Biochemist: The target is a DUF7320 domain-containing protein from Tegunavirus, possibly just one domain of it: MITNKTFTEAEFESKVKEFAQEFVNRLTPENPGVQASLIKQGPNTMVLITRLANGTSETCIFTLAPDGLVETIMEY

The starting design is a 115-residue nanobody: QVQLQESGGGLVQAGGSLRLSCAASGSISRIYFLTWYRQAPGKQREWVATMIFRGRTYYASSVEGRFTLSRDNAKNTVYLQMNSLKPEDTAVYYCNLYGQFDNYWGQGTQVTVSS

How does it sit on the target?

Structural biologist: All structures and outcomes here come from computation, not experiment. Numbering is sequential along each chain, with no antibody scheme. The binder's Y32, F33, F53, Y98 and F101, drawn from all three CDR loops, gather around F19 on a target helix. Its N96 and N103 hydrogen-bond to target R26, while its R30, R56 and D102 form salt bridges with target E71, E58 and K5, respectively.

Biochemist: In CDR1, F33 rests against target F19, F23 and R26. Is the F33→H variant a weaker or stronger partner?

Structural biologist: Weaker, the prediction suggests. The variant cannot be placed reliably, so its contacts are unknown. Histidine is smaller and more polar, which probably suits the two target phenylalanines less well.

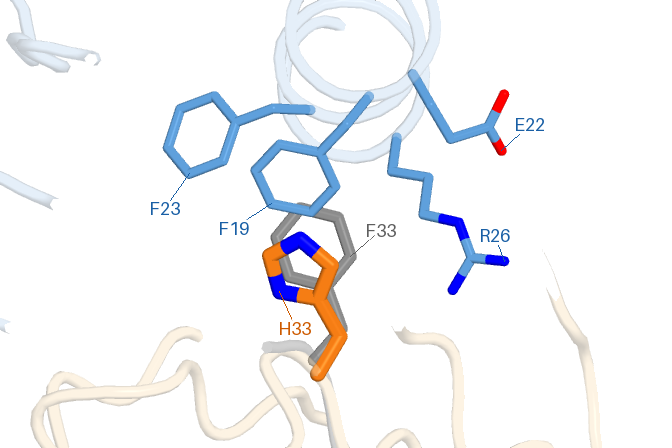
F33→H laid onto the earlier pose, with the old side chain gray, the new one orange, and target F19, E22, F23 and R26 blue. The close-ups each come from a single predicted structure, whose polar contacts are dashed; the text follows the consensus of the predictions, so the two can differ.

Biochemist: How does F33→S, at that same contact, affect affinity?

Structural biologist: Predicted affinity decreases, again without a dependable pose. Serine is presumably too small to cover the helix surface beneath the ring.

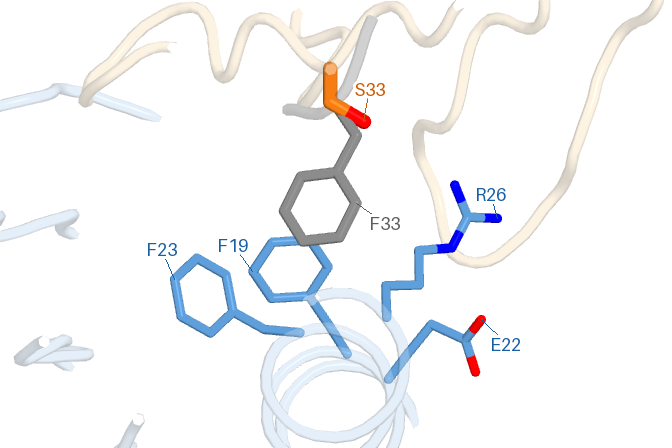
F33→S laid onto the earlier pose, beside target F19, E22, F23 and R26.

Biochemist: R54 in CDR2 lies against target Y76. What does R54→F do to binding?

Structural biologist: Nothing notable; predicted binding holds steady. Phenylalanine finds no lasting partner, though binder F33 and Y98 now touch target E22. The Y76 contact may be dispensable, or those gains may offset it. The starting design remains the baseline, the best so far, on which each variant is built.

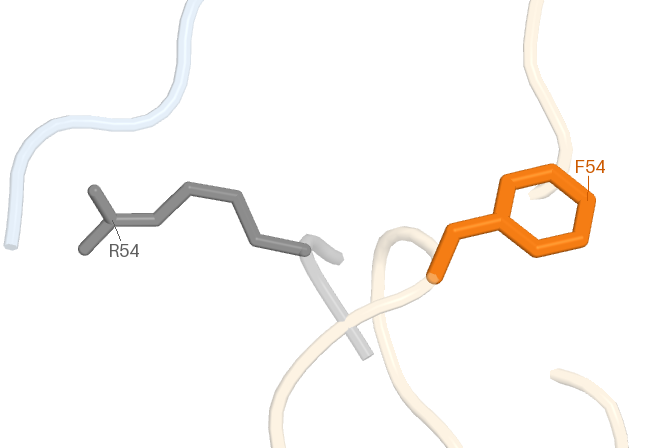
R54→F, with the old binder laid onto the new pose and no target residue near enough to draw.

Biochemist: Back at the ring facing target F19, F23 and R26, does F33→Y compromise recognition?

Structural biologist: Yes, predicted recognition is compromised, and no trustworthy pose emerges. Tyrosine keeps the ring but adds a hydroxyl. With histidine and serine also faring worse, this site seems to prefer a wholly nonpolar ring.

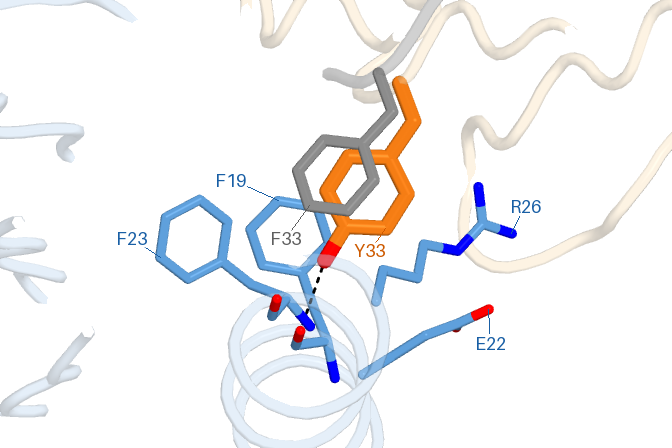
F33→Y beside target F19, E22, F23 and R26.

Biochemist: R30 in CDR1 hydrogen-bonds to target N4 and pairs with target E71. Is R30→S a weaker or stronger partner?

Structural biologist: Stronger, it appears from the prediction, so it becomes the baseline. Serine only grazes target M1 and I2. Binder Y32 and F53 gain contact with target M1, and binder F33 with target E22, although Y32 leaves target F62. A short side chain may let the target's N-terminus settle closer, outweighing an exposed salt bridge.

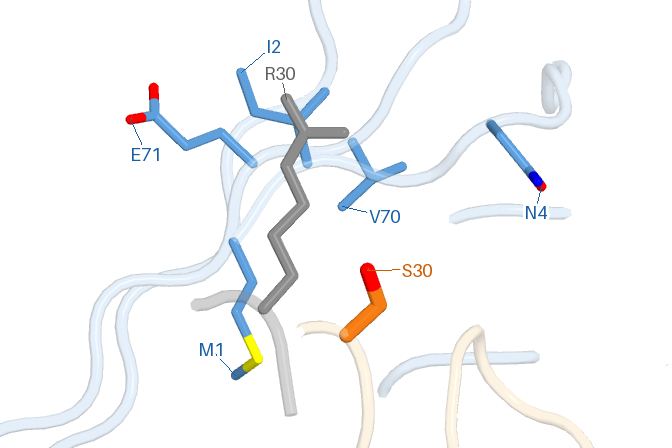
R30→S with target M1, I2, N4, V70 and E71.

Biochemist: D102 in CDR3 forms a salt bridge with target K5. Evaluate the effect of D102→G on affinity.

Structural biologist: Computed affinity decreases sharply. The bridge disappears and the pose shifts: binder Y98 and G99 reach target E18 and K15, while contacts with target M1 and T56 are lost. The charge pair probably helps position the loop, which glycine may also loosen.

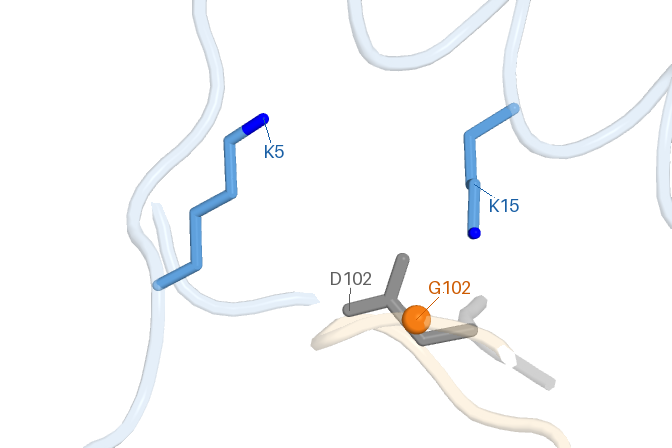
D102→G with target K5 and K15.

Biochemist: T50 in CDR2 just brushes target R26. What does T50→E do to binding?

Structural biologist: It greatly weakens predicted binding. An acid near arginine might look attractive, but there is no reliable pose to show a pairing. Glutamate may be too long, or too costly to strip of water here.

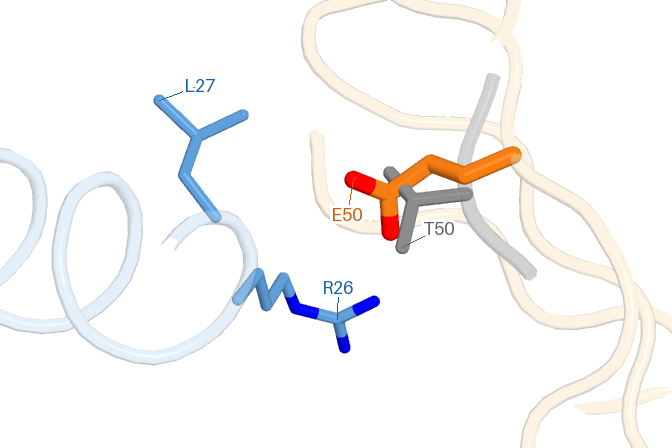
T50→E with target R26 and L27.

Biochemist: Y58 in CDR2 leans on target L27 and L52 and hydrogen-bonds to target E58. Does Y58→Q compromise recognition?

Structural biologist: Yes, severely in the prediction, and the binder's placement becomes uncertain. Glutamine can form hydrogen bonds, but it probably cannot replace a broad ring against two leucines.

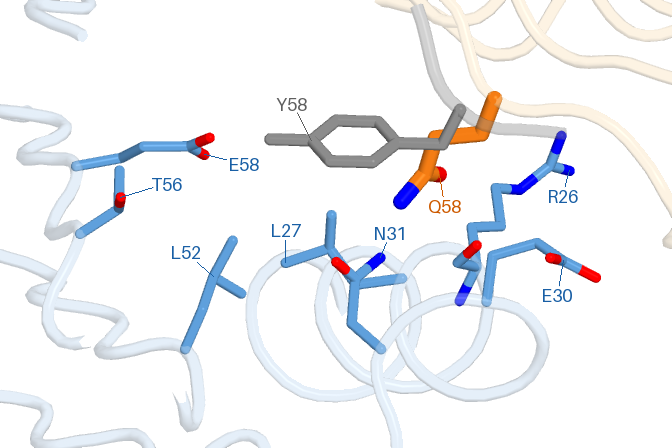
Binder Y58→Q among target residues including L27, L52 and E58.

Biochemist: Returning to the aspartate paired with target K5, is D102→E a weaker or stronger partner?

Structural biologist: Stronger, as modelled, and it joins R30→S in the baseline. Glutamate makes the same salt bridge, so the contacts alone don't explain the gain. Its extra methylene may let the charges meet with less strain.

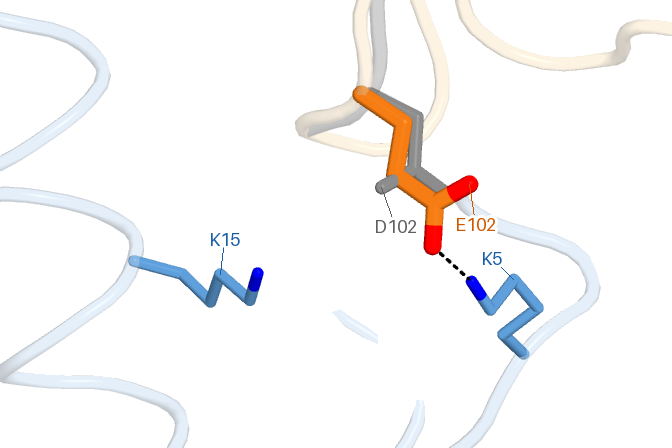
D102→E with target K5 and K15.

Biochemist: Q100 in CDR3 touches target T3 and K5 and hydrogen-bonds to target N4, including its backbone. How does Q100→G affect affinity?

Structural biologist: Expected affinity falls steeply. Glycine merely skims target I2. Binder S30 also loses the hydrogen bonds it makes in this baseline to the backbone of target I2 and T3, and binder Y32 leaves target M1. Glutamine seems to hold the target's N-terminal segment where CDR1 can reach it.

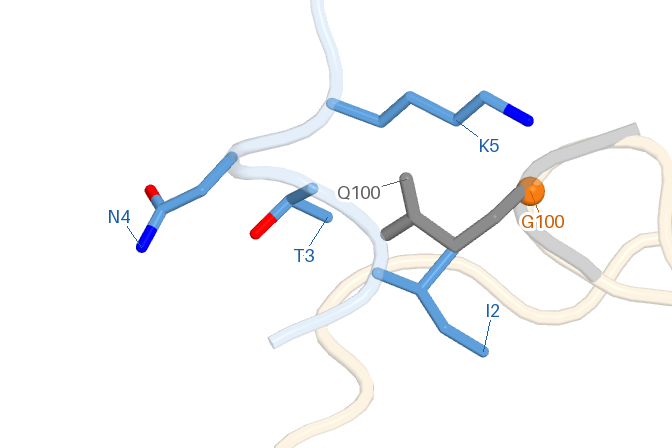
Q100→G with target I2, T3, N4 and K5.

Biochemist: Binder R54 now makes only glancing contact with target Y76. What does R54→G do to binding?

Structural biologist: It weakens modelled binding. Glycine has no stable contact, and binder S29 and S30 lose hydrogen bonds to the target's N-terminal backbone. Since phenylalanine is tolerated here in the starting design, extra loop flexibility is a likelier cause than the missing charge.

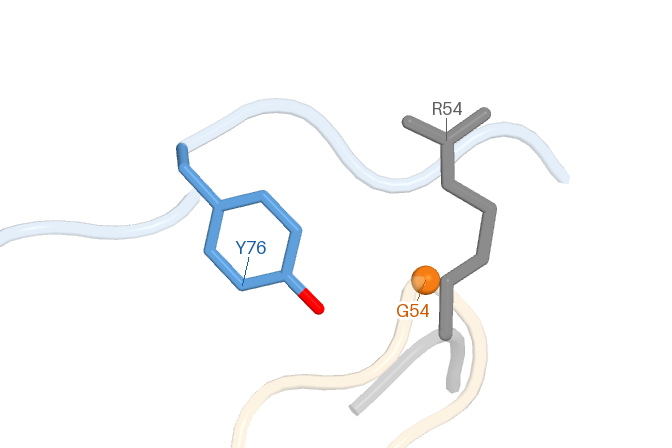
R54→G with target Y76.

Biochemist: I31 in CDR1 scarcely reaches target M1. Does I31→L compromise recognition?

Structural biologist: Yes, recognition is predicted to suffer. Leucine makes the same faint contact, but binder S29 and S30 lose hydrogen bonds to the backbone of target I2 and T3, respectively, and binder F53 leaves target F19. Isoleucine's branching near the backbone may help shape CDR1.

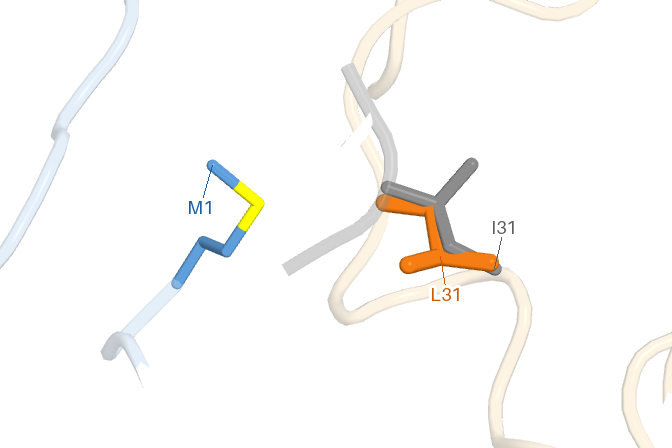
I31→L with target M1.

Biochemist: F53 in CDR2 contacts target M1, F19, C60, T72 and M74. Is F53→V a weaker or stronger partner?

Structural biologist: Stronger, the prediction indicates, and it is carried into the baseline. Valine only brushes target M1 and M74, but binder I52 now meets target E58, and binder R56 hydrogen-bonds to the backbone of target S57. Removing bulk may let CDR2 sit better along that strand, so a residue with many contacts is not necessarily the best fit.

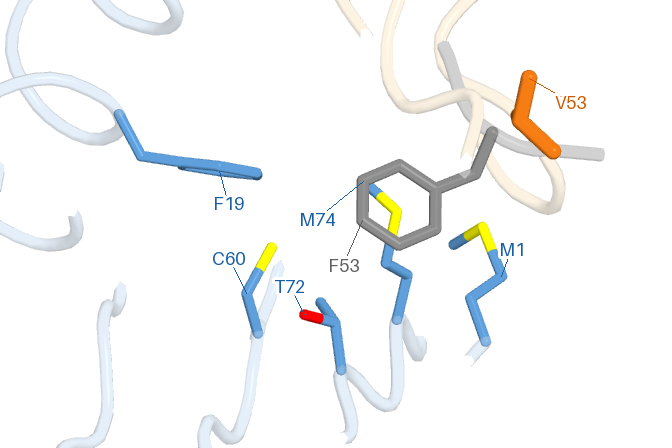
F53→V with target M1, F19, C60, T72 and M74.

Biochemist: N96 in CDR3 hydrogen-bonds to target R26. Evaluate the effect of N96→D on affinity.

Structural biologist: Predicted affinity decreases greatly. Aspartate makes both a salt bridge and a backbone hydrogen bond with R26, while binder T50 stops resting against that arginine. These contacts hardly explain so large a loss. Perhaps burying the charge costs more than the pairing repays.

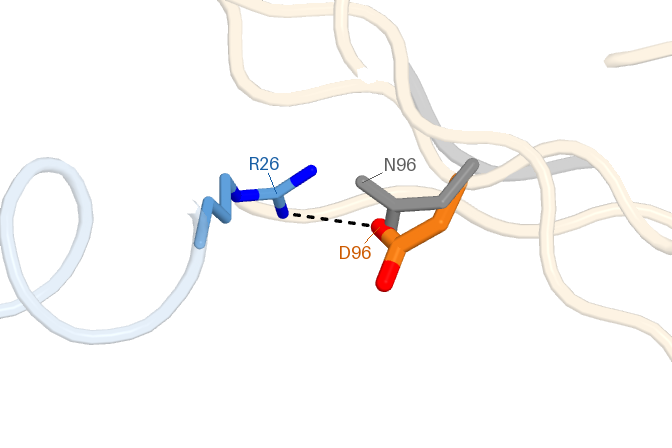
N96→D with target R26.

Biochemist: S27 in CDR1 has no consistent target contact. What does S27→T do to binding?

Structural biologist: Nothing notable; computed binding is about the same, and the baseline keeps serine. Threonine finds no partner either, so its added methyl probably lies outside the interface.

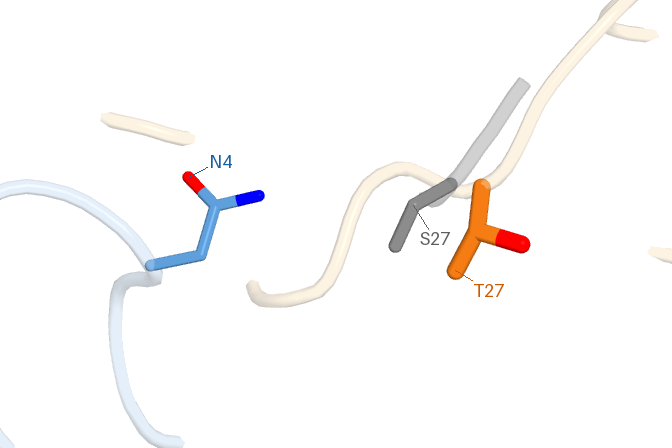
S27→T with target N4.

Biochemist: N103 in CDR3 hydrogen-bonds to target E22 and R26. Does N103→S compromise recognition?

Structural biologist: Yes, modelled recognition is much poorer. Serine retains only a light touch on R26. Asparagine's amide can donate a hydrogen bond to the acid and accept one from the arginine, a span serine is probably too short to cover.

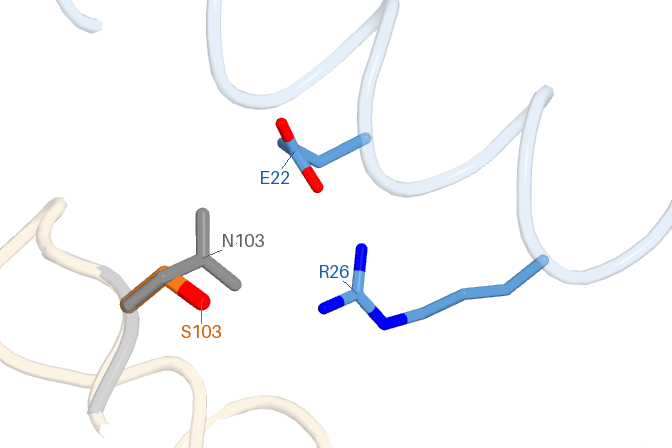
N103→S with target E22 and R26.

Biochemist: Y32 in CDR1 nestles against target M1, F19, T72 and M74. Is Y32→F a weaker or stronger partner?

Structural biologist: Much weaker, by prediction. The ring keeps target F19 and T72 but trades M1 and M74 for F62. Binder I52 picks up target M74, while binder S30 loses its bonds to the target backbone and framework W47 leaves target P29. The hydroxyl may orient the ring so that it supports the target's N-terminus.

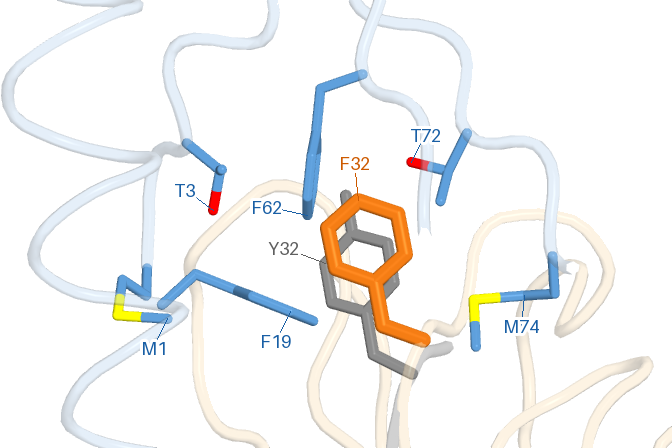
Y32→F with target M1, T3, F19, F62, T72 and M74.

Biochemist: I52 in CDR2 sits against target F23 and E58. How does I52→R affect affinity?

Structural biologist: Computed affinity drops sharply. Arginine keeps the F23 contact and forms a salt bridge with E58, and binder S30, R54 and Y98 gain contacts with target M1, Y76 and R26, respectively. However, S30 loses its bonds to the target backbone, and binder F33 leaves target E22. Accommodating a long, charged side chain probably disturbs the fit elsewhere.

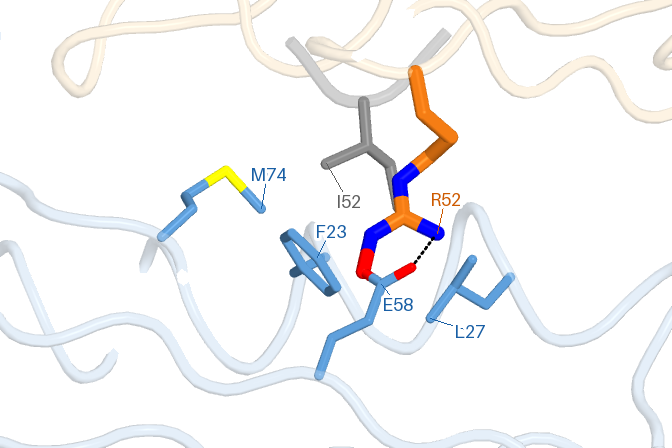
I52→R with target F23, L27, E58 and M74.

Biochemist: Which design comes out best overall?

Structural biologist: The one carrying R30→S + F53→V + D102→E. It is predicted to bind far better than the starting design, with a confidently modelled interface. Its sequence is: QVQLQESGGGLVQAGGSLRLSCAASGSISSIYFLTWYRQAPGKQREWVATMIVRGRTYYASSVEGRFTLSRDNAKNTVYLQMNSLKPEDTAVYYCNLYGQFENYWGQGTQVTVSS

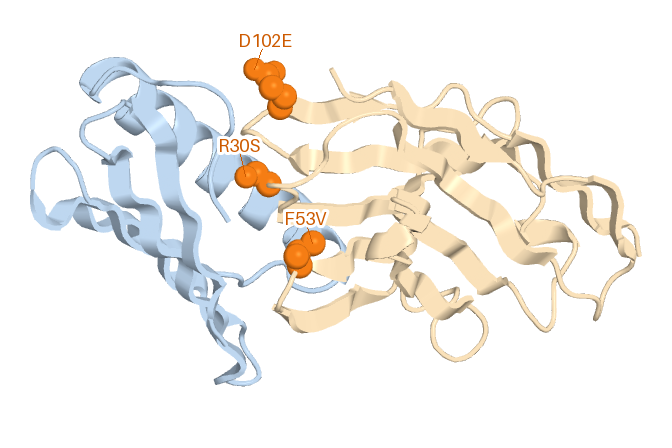
The final complex, with the target pale blue, the binder pale orange, and the side chains of R30→S + F53→V + D102→E as orange spheres.

Biochemist: What does this target want from a binder?

Structural biologist: The predictions favor aromatic cover around target F19 and F23, with tyrosine at binder position 32, phenylalanine at 33 and a nonpolar isoleucine alongside at 52. Binder Y98 and F101 add to that cover, though no variant tests them. At binder position 58, they favor tyrosine against target L27 and L52.

Around this core, they favor neutral amides: binder N96 and N103 at target R26, and binder Q100 along the target's N-terminal segment. Target K5 is best met by an acid at binder position 102, preferably glutamate. Smaller side chains do better at two binder positions, serine at 30 and valine at 53, apparently by letting their surroundings fit more closely.

The predictions argue against glycine at binder positions 54, 100 and 102, and against assuming that I31→L or Y32→F is harmless because it looks conservative. They also disfavor new charges at binder positions 50, 52 and 96, even with an opposite charge nearby on the target.